# Single mutations in a minibinder against a 3-keto-disaccharide hydrolase domain protein

The target was a 3-keto-disaccharide hydrolase domain-containing protein from Verrucomicrobiales. Its site consisted of strands and loops bearing aromatic, small polar and charged residues.

Target sequence: MKFPAALTALLVLGTAFAIADDKPVAAKPEAGREIVLFNGKSLDDWEMVDVGGSGQVELEGGLMLINQGENISGAVYKKAAALPMINYEITLEAKRMQGVDFFVGLTFPVGDVKHCATLVCGGWGGSVTGISSIDGLDASENNTSSYQRYNDNQWYPIKLRVTAKNLSAWVGDKQVIDEDIEGKKISVRPGPVESYLPLSFTTYNTMAAIRNVKLTTIAEPK

Starting 64-residue minibinder: DIVEELEEIKDALTDAQEVVFNKLKPLYGENSAERAYLKAAFDTLTEMRHIVYALKMAEIERRK

Folding the sequences together gives this model.
Amino acid sequence: MKFPAALTALLVLGTAFAIADDKPVAAKPEAGREIVLFNGKSLDDWEMVDVGGSGQVELEGGLMLINQGENISGAVYKKAAALPMINYEITLEAKRMQGVDFFVGLTFPVGDVKHCATLVCGGWGGSVTGISSIDGLDASENNTSSYQRYNDNQWYPIKLRVTAKNLSAWVGDKQVIDEDIEGKKISVRPGPVESYLPLSFTTYNTMAAIRNVKLTTIAEPK
Amino acid sequence: DIVEELEEIKDALTDAQEVVFNKLKPLYGENSAERAYLKAAFDTLTEMRHIVYALKMAEIERRK
Repeated sequence: MKFPAALTALLVLGTAFAIADDKPVAAKPEAGREIVLFNGKSLDDWEMVDVGGSGQVELEGGLMLINQGENISGAVYKKAAALPMINYEITLEAKRMQGVDFFVGLTFPVGDVKHCATLVCGGWGGSVTGISSIDGLDASENNTSSYQRYNDNQWYPIKLRVTAKNLSAWVGDKQVIDEDIEGKKISVRPGPVESYLPLSFTTYNTMAAIRNVKLTTIAEPK
Repeated sequence: DIVEELEEIKDALTDAQEVVFNKLKPLYGENSAERAYLKAAFDTLTEMRHIVYALKMAEIERRK
């Protein structure tokens, strides 16, 4: 019995497996390194994106103001390629100034720019908090979902933690998301949010203010 | 008053959303046909909420 082609294909597959599965080990950032993404002095590192009907994004009084549009409004961080994309936290403060839907749409990468998700605060008519999307289910459907109300013109501290195995989020002192993601698909909702990859703040039919945006590296969890 | 009536509709839509989310959704499995219908209902209530808000804002603007 001859296996010359099968054996050659197996050796090629073995080589392809080694090449396909091996990634260069990037220099690991030191834990606790803080990167300021927005400090109230400039929006130069942010680009407004207009998906049709988007409100303006302005710097006013030390705040990033995302004005209410008729659809998604927001800005993308220009320097995301220089950021760690795993084992990090993002902190910010946000408030809903007016509107009917989410006032925080924080799109973020999980490992690389092809695997992004969105932390949603105040979605689906004002009260859904969760991550879109896990295994194709959005923030209203998956296990990260909670239904709670946000007060207009109240500042909420928000923290997001991203590791290879877990997505965690806090609103104030309350942990609202603690989701095991190992083996799950991570994506954004199809549609306008796809124009805001890989790192952005968005709103839907809502005016929001954002301040004190920072990214902090964390140690790889054991 | 038109604005008051629109607020009443908004509140009824919000209450319906909360019933769908908190009371109906947990009765069915994640991949069931019922969950898909409940998701569609929740999204429809969301869109109605947006329409009612738009009508309210148009009425406020008309009064200026």

All structures and binding effects described here were predicted by computation rather than measured. Each round tested one binder mutation against the baseline, the best design up to that point.

## Round 1: His50 to Pro

His50, in binder helix 2, lay against target Val100 and Tyr204 and hydrogen-bonded to Asp101 and Asn205. Proline was predicted to be deleterious, and the variant could not be placed reliably on the target. Proline probably distorted the helix as well as removing those bonds.

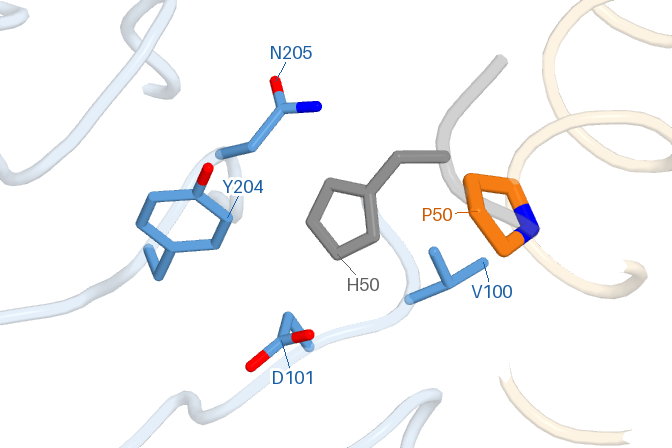
His50 (gray) to Pro (orange), with target Val100, Asp101, Tyr204 and Asn205 in blue. Dashes in these pictures mark polar contacts in a single prediction; some don't hold up in repeat predictions, and the text doesn't count them.

## Round 2: Lys39 to His

Lys39, in helix 2, formed salt bridges with target Asp138 and Glu141 and a hydrogen bond to Ser140. With histidine, predicted affinity decreased sharply, and no dependable binding mode emerged. Shorter and mostly uncharged, histidine was probably a poor partner for this acidic loop.

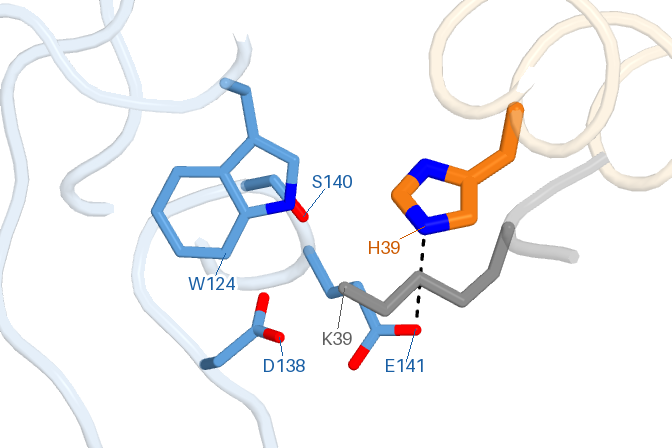
Lys39 to His, with target Asp138, Ser140 and Glu141.

## Round 3: Asp15 to Glu

Asp15, in helix 1, only grazed target Arg149. Glutamate was predicted to be neutral and was not kept. It made no lasting contact, although binder Glu30 and Arg35 reached target Leu137 and Glu141, respectively. Conserving the charge at a peripheral position apparently changed little.

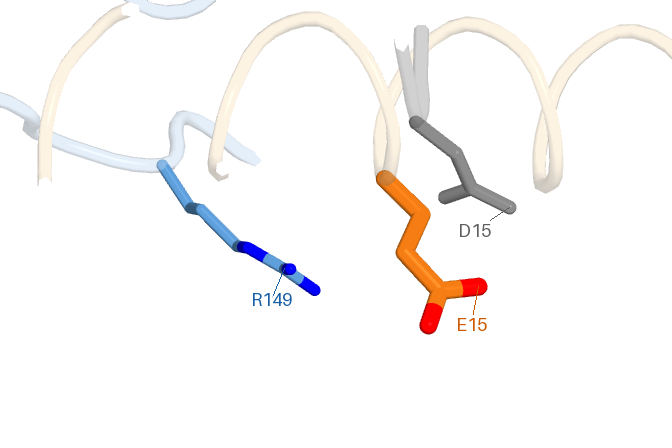
Asp15 to Glu, with target Arg149.

## Round 4: Tyr53 to Leu

Tyr53, in helix 2, rested on target Gly99 and Val100. The leucine variant was inferior by the score, and its placement was uncertain. A flat ring may have covered this loop better than a shorter, branched side chain could.

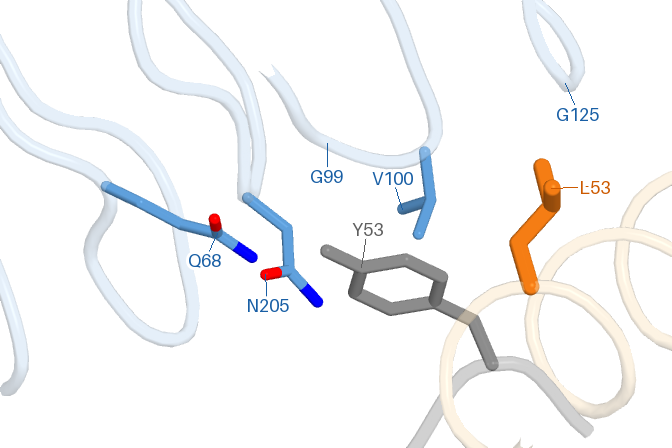
Tyr53 to Leu, with target Gln68, Gly99 and Val100.

## Round 5: Lys39 to Arg

Arginine replaced the lysine that engaged target Asp138, Ser140 and Glu141. Predicted affinity decreased, though less than with histidine, and the complex was poorly defined. Positive charge seemed to help, but the broad guanidinium group may not have fitted where lysine's compact amine did.

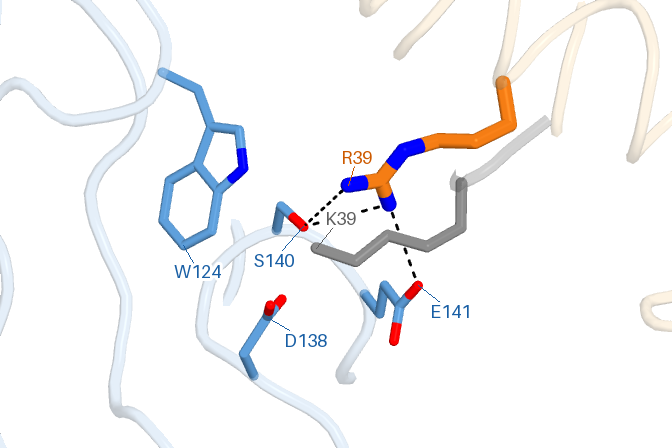
Lys39 to Arg, with target Asp138, Ser140 and Glu141.

## Round 6: Phe21 to Asn

Phe21, in helix 1, sat against target Ser140, Ser145, Ser146 and Tyr147. The mutation was predicted to be deleterious and left no convincing bound arrangement. Small, polar asparagine presumably could not bury the surface that the ring had covered.

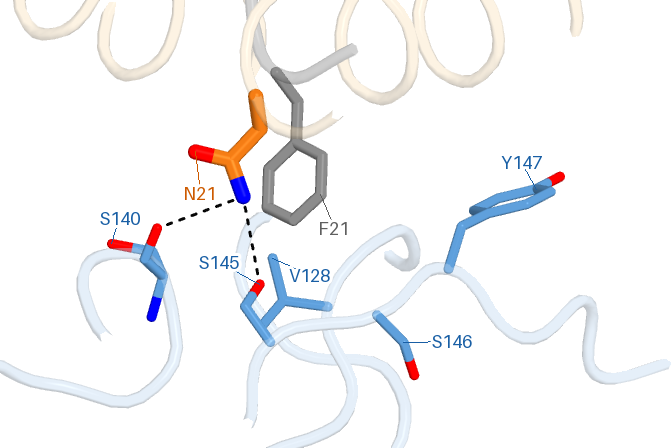
Phe21 to Asn, with target Ser140, Ser145, Ser146 and Tyr147.

## Round 7: Asn22 to Val

Asn22, in helix 1, made marginal contact with target Tyr147. Valine left predicted affinity essentially unchanged and was not adopted. It packed against Tyr147, while binder Phe21 traded target Ser140 for Val128. Extra packing at this edge appeared to add little.

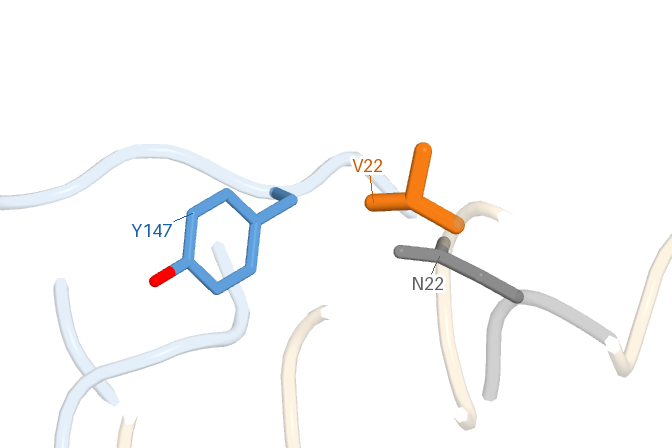
Asn22 to Val, with target Tyr147.

## Round 8: Lys39 to Tyr

Tyrosine replaced the lysine paired with target Asp138 and Glu141. The variant was far inferior by the score and had no trustworthy placement. Together with histidine and arginine, this suggested that the loop preferred a slender cation and tolerated uncharged rings least.

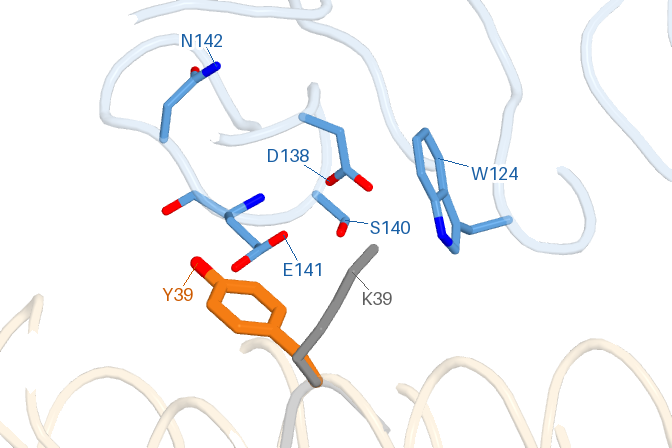
Lys39 to Tyr, laid onto the earlier design's pose, with target Asp138, Ser140 and Glu141.

## Round 9: Arg49 to Lys

Arg49, in helix 2, only brushed target Val100 and Gly125. Predicted affinity increased greatly with lysine, and this variant became the baseline. Lys49 packed against target Gly125 and hydrogen-bonded to its backbone. Binder Tyr53 gained a hydrogen bond to target Gln68, while binder Phe21 lost contact with target Ser140. The smaller amine probably reached the exposed backbone more easily, letting the helix settle.

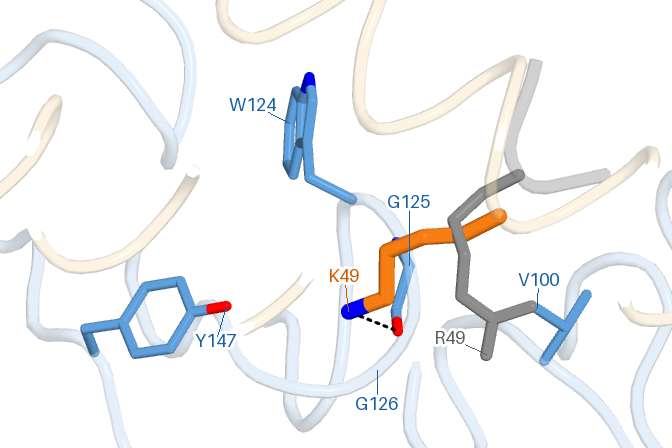
Arg49 to Lys, with target Val100, Trp124 and Gly125.

## Round 10: Tyr28 to Phe

Tyr28, in the binder's loop, had no persistent target contact. Phenylalanine was equivalent by the score, so tyrosine stayed. The new ring did not engage the target either, suggesting that the hydroxyl contributed little in this baseline.

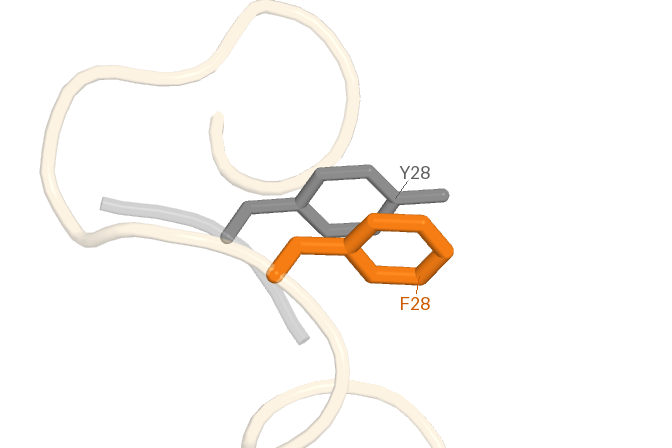
Tyr28 to Phe, with no target residue close enough to be drawn.

## Round 11: His50 to Tyr

His50 still touched target Val100 and Tyr204 and hydrogen-bonded to Asp101 and Asn205. With tyrosine, predicted affinity decreased. The new ring kept those partners except Asn205, and binder Gln17 and Phe42 lost contacts with target Trp124. Its greater bulk may have displaced the binder.

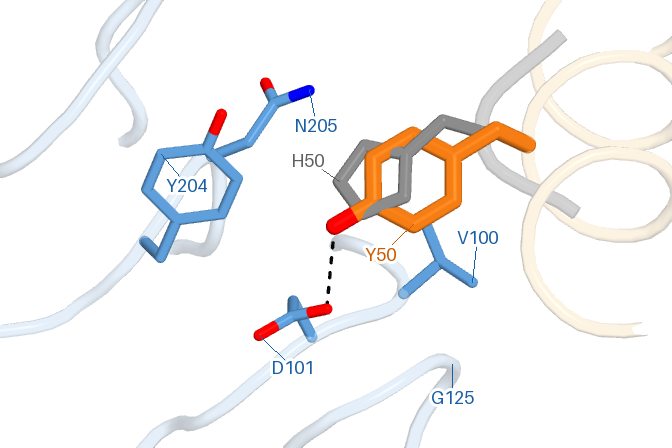
His50 to Tyr, with target Val100, Asp101, Tyr204 and Asn205.

## Round 12: Glu18 to Lys

Glu18, in helix 1, lay on target Tyr147 and formed a salt bridge with Arg149. Reversing its charge was predicted to be strongly deleterious. No reliable complex was obtained, plausibly because attraction to Arg149 had become repulsion.

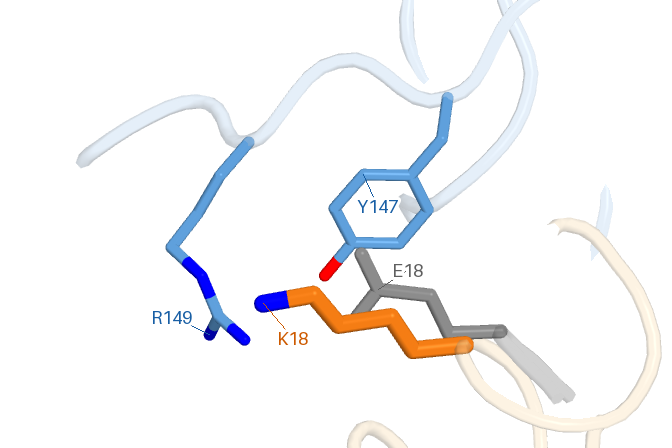
Glu18 to Lys, with target Tyr147 and Arg149.

## Round 13: Glu30 to Ile

Glu30, in the binder's loop, scarcely reached target Asn143. Isoleucine was predicted to be beneficial and joined Lys49 in the baseline. Ile30 made no stable target contact itself. However, binder Lys25 and Tyr28 gained hydrogen bonds to the backbones of target Ser145 and Ser140, respectively, while binder Phe42 lost contact with target Tyr147. The benefit was probably indirect, arising from a reshaped binder loop or less negative charge near the target's acidic loop.

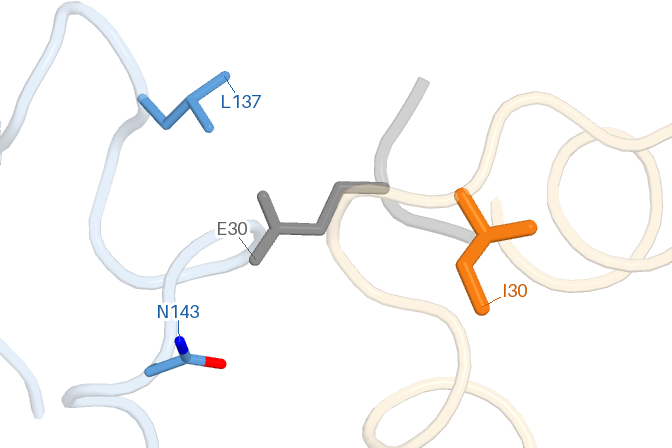
Glu30 to Ile, with target Leu137 and Asn143.

## Round 14: Gln17 to His

Gln17, in helix 1, hydrogen-bonded to the target's Trp124 backbone and to Tyr147, against which it also packed. The mutation was predicted to be neutral and was not carried forward. Histidine preserved these interactions, apparently serving as a similar polar partner. Binder Phe21 gained contact with target Val128, and binder Thr14 lost its backbone bond to target Tyr147.

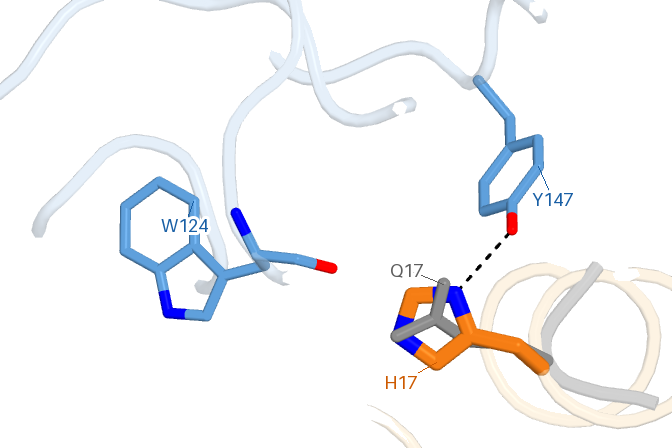
Gln17 to His, with target Trp124 and Tyr147.

## Round 15: Glu18 to Ile

Isoleucine replaced the glutamate that contacted target Tyr147 and Arg149. A large decrease in predicted affinity followed. Ile18 still lay on Tyr147, but the salt bridge vanished, and binder Thr14 and Asp15 also lost their contacts with Arg149. New contacts by binder Tyr28 and Lys39 did not compensate, suggesting that pairing with the target's arginine mattered more.

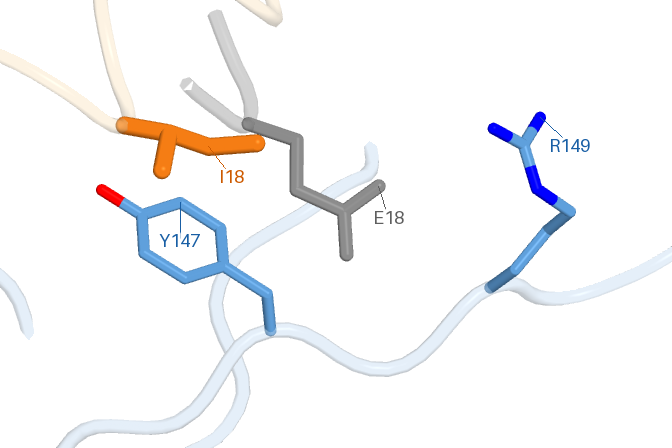
Glu18 to Ile, with target Tyr147 and Arg149.

## Round 16: Glu18 to Asn

The same glutamate, beside target Tyr147 and Arg149, became a shorter, neutral amide. This variant was inferior by the score. Asn18 retained the Tyr147 packing but not the salt bridge. Its polarity may have made it less costly than isoleucine, yet every replacement pointed to a need for negative charge.

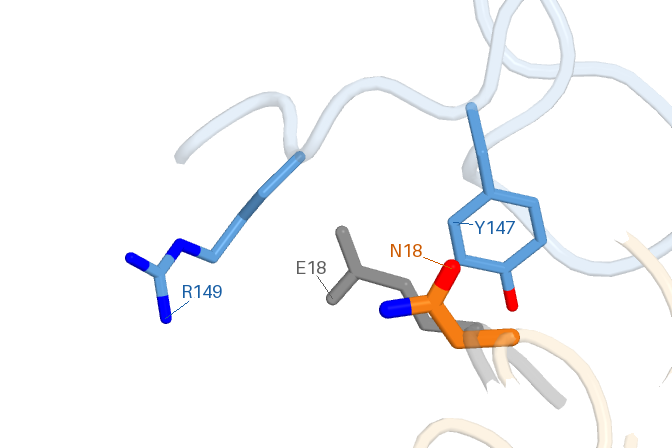
Glu18 to Asn, with target Tyr147 and Arg149.

## Round 17: Phe42 to Leu

Phe42, in helix 2, nestled against target Trp124 and Val128. Predicted affinity held about steady with leucine, and the baseline stood. Leu42 only skimmed target Ser127 and Val128, but binder Gln17 and Phe21 gained packing on these residues, respectively. That may have offset both the missing ring and the loss of some contacts from binder Thr14 and Gln17 to target Tyr147.

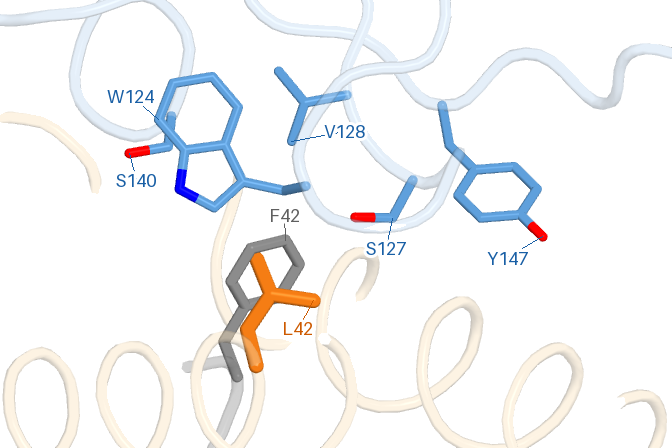
Phe42 to Leu, with target Trp124, Ser127 and Val128.

## Final design: Arg49 to Lys and Glu30 to Ile

The best design carried both mutations, was far superior to the start by the score, and had a confidently predicted interface.

Final sequence: DIVEELEEIKDALTDAQEVVFNKLKPLYGINSAERAYLKAAFDTLTEMKHIVYALKMAEIERRK

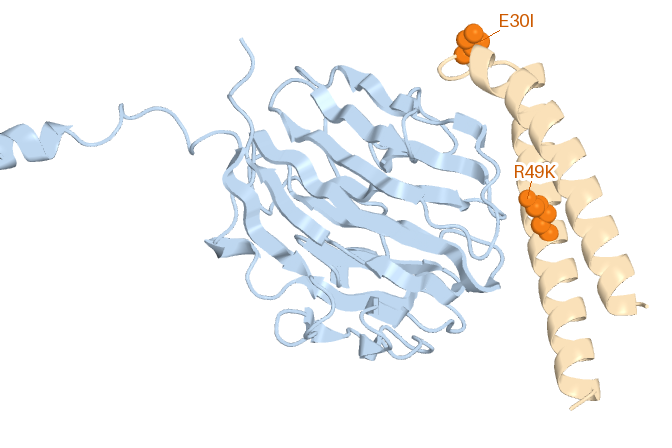
The final complex, with the target pale blue, the binder pale orange, and the mutated side chains Ile30 and Lys49 as orange spheres.

On binder helix 1, the predictions favored an acid at position 18 to pair with target Arg149, and a large nonpolar ring at 21 against target Ser145 to Tyr147. Position 17 accepted glutamine or histidine as a hydrogen-bonding partner.

On helix 2, they favored lysine over arginine both at 39, beside target Ser140 and Glu141, and at 49, against the target's Gly125 backbone. Histidine at 50 suited target Asp101, and tyrosine at 53 suited target Gln68, Gly99 and Val100, while position 42 tolerated phenylalanine or leucine. In the binder's loop, isoleucine was preferred to glutamate at 30, apparently through its effect on neighboring contacts.

The changes most strongly disfavored by the predictions were rings at position 39 and a positive or hydrophobic side chain at 18. They also argued against asparagine at 18 or 21, proline or tyrosine at 50, and leucine at 53.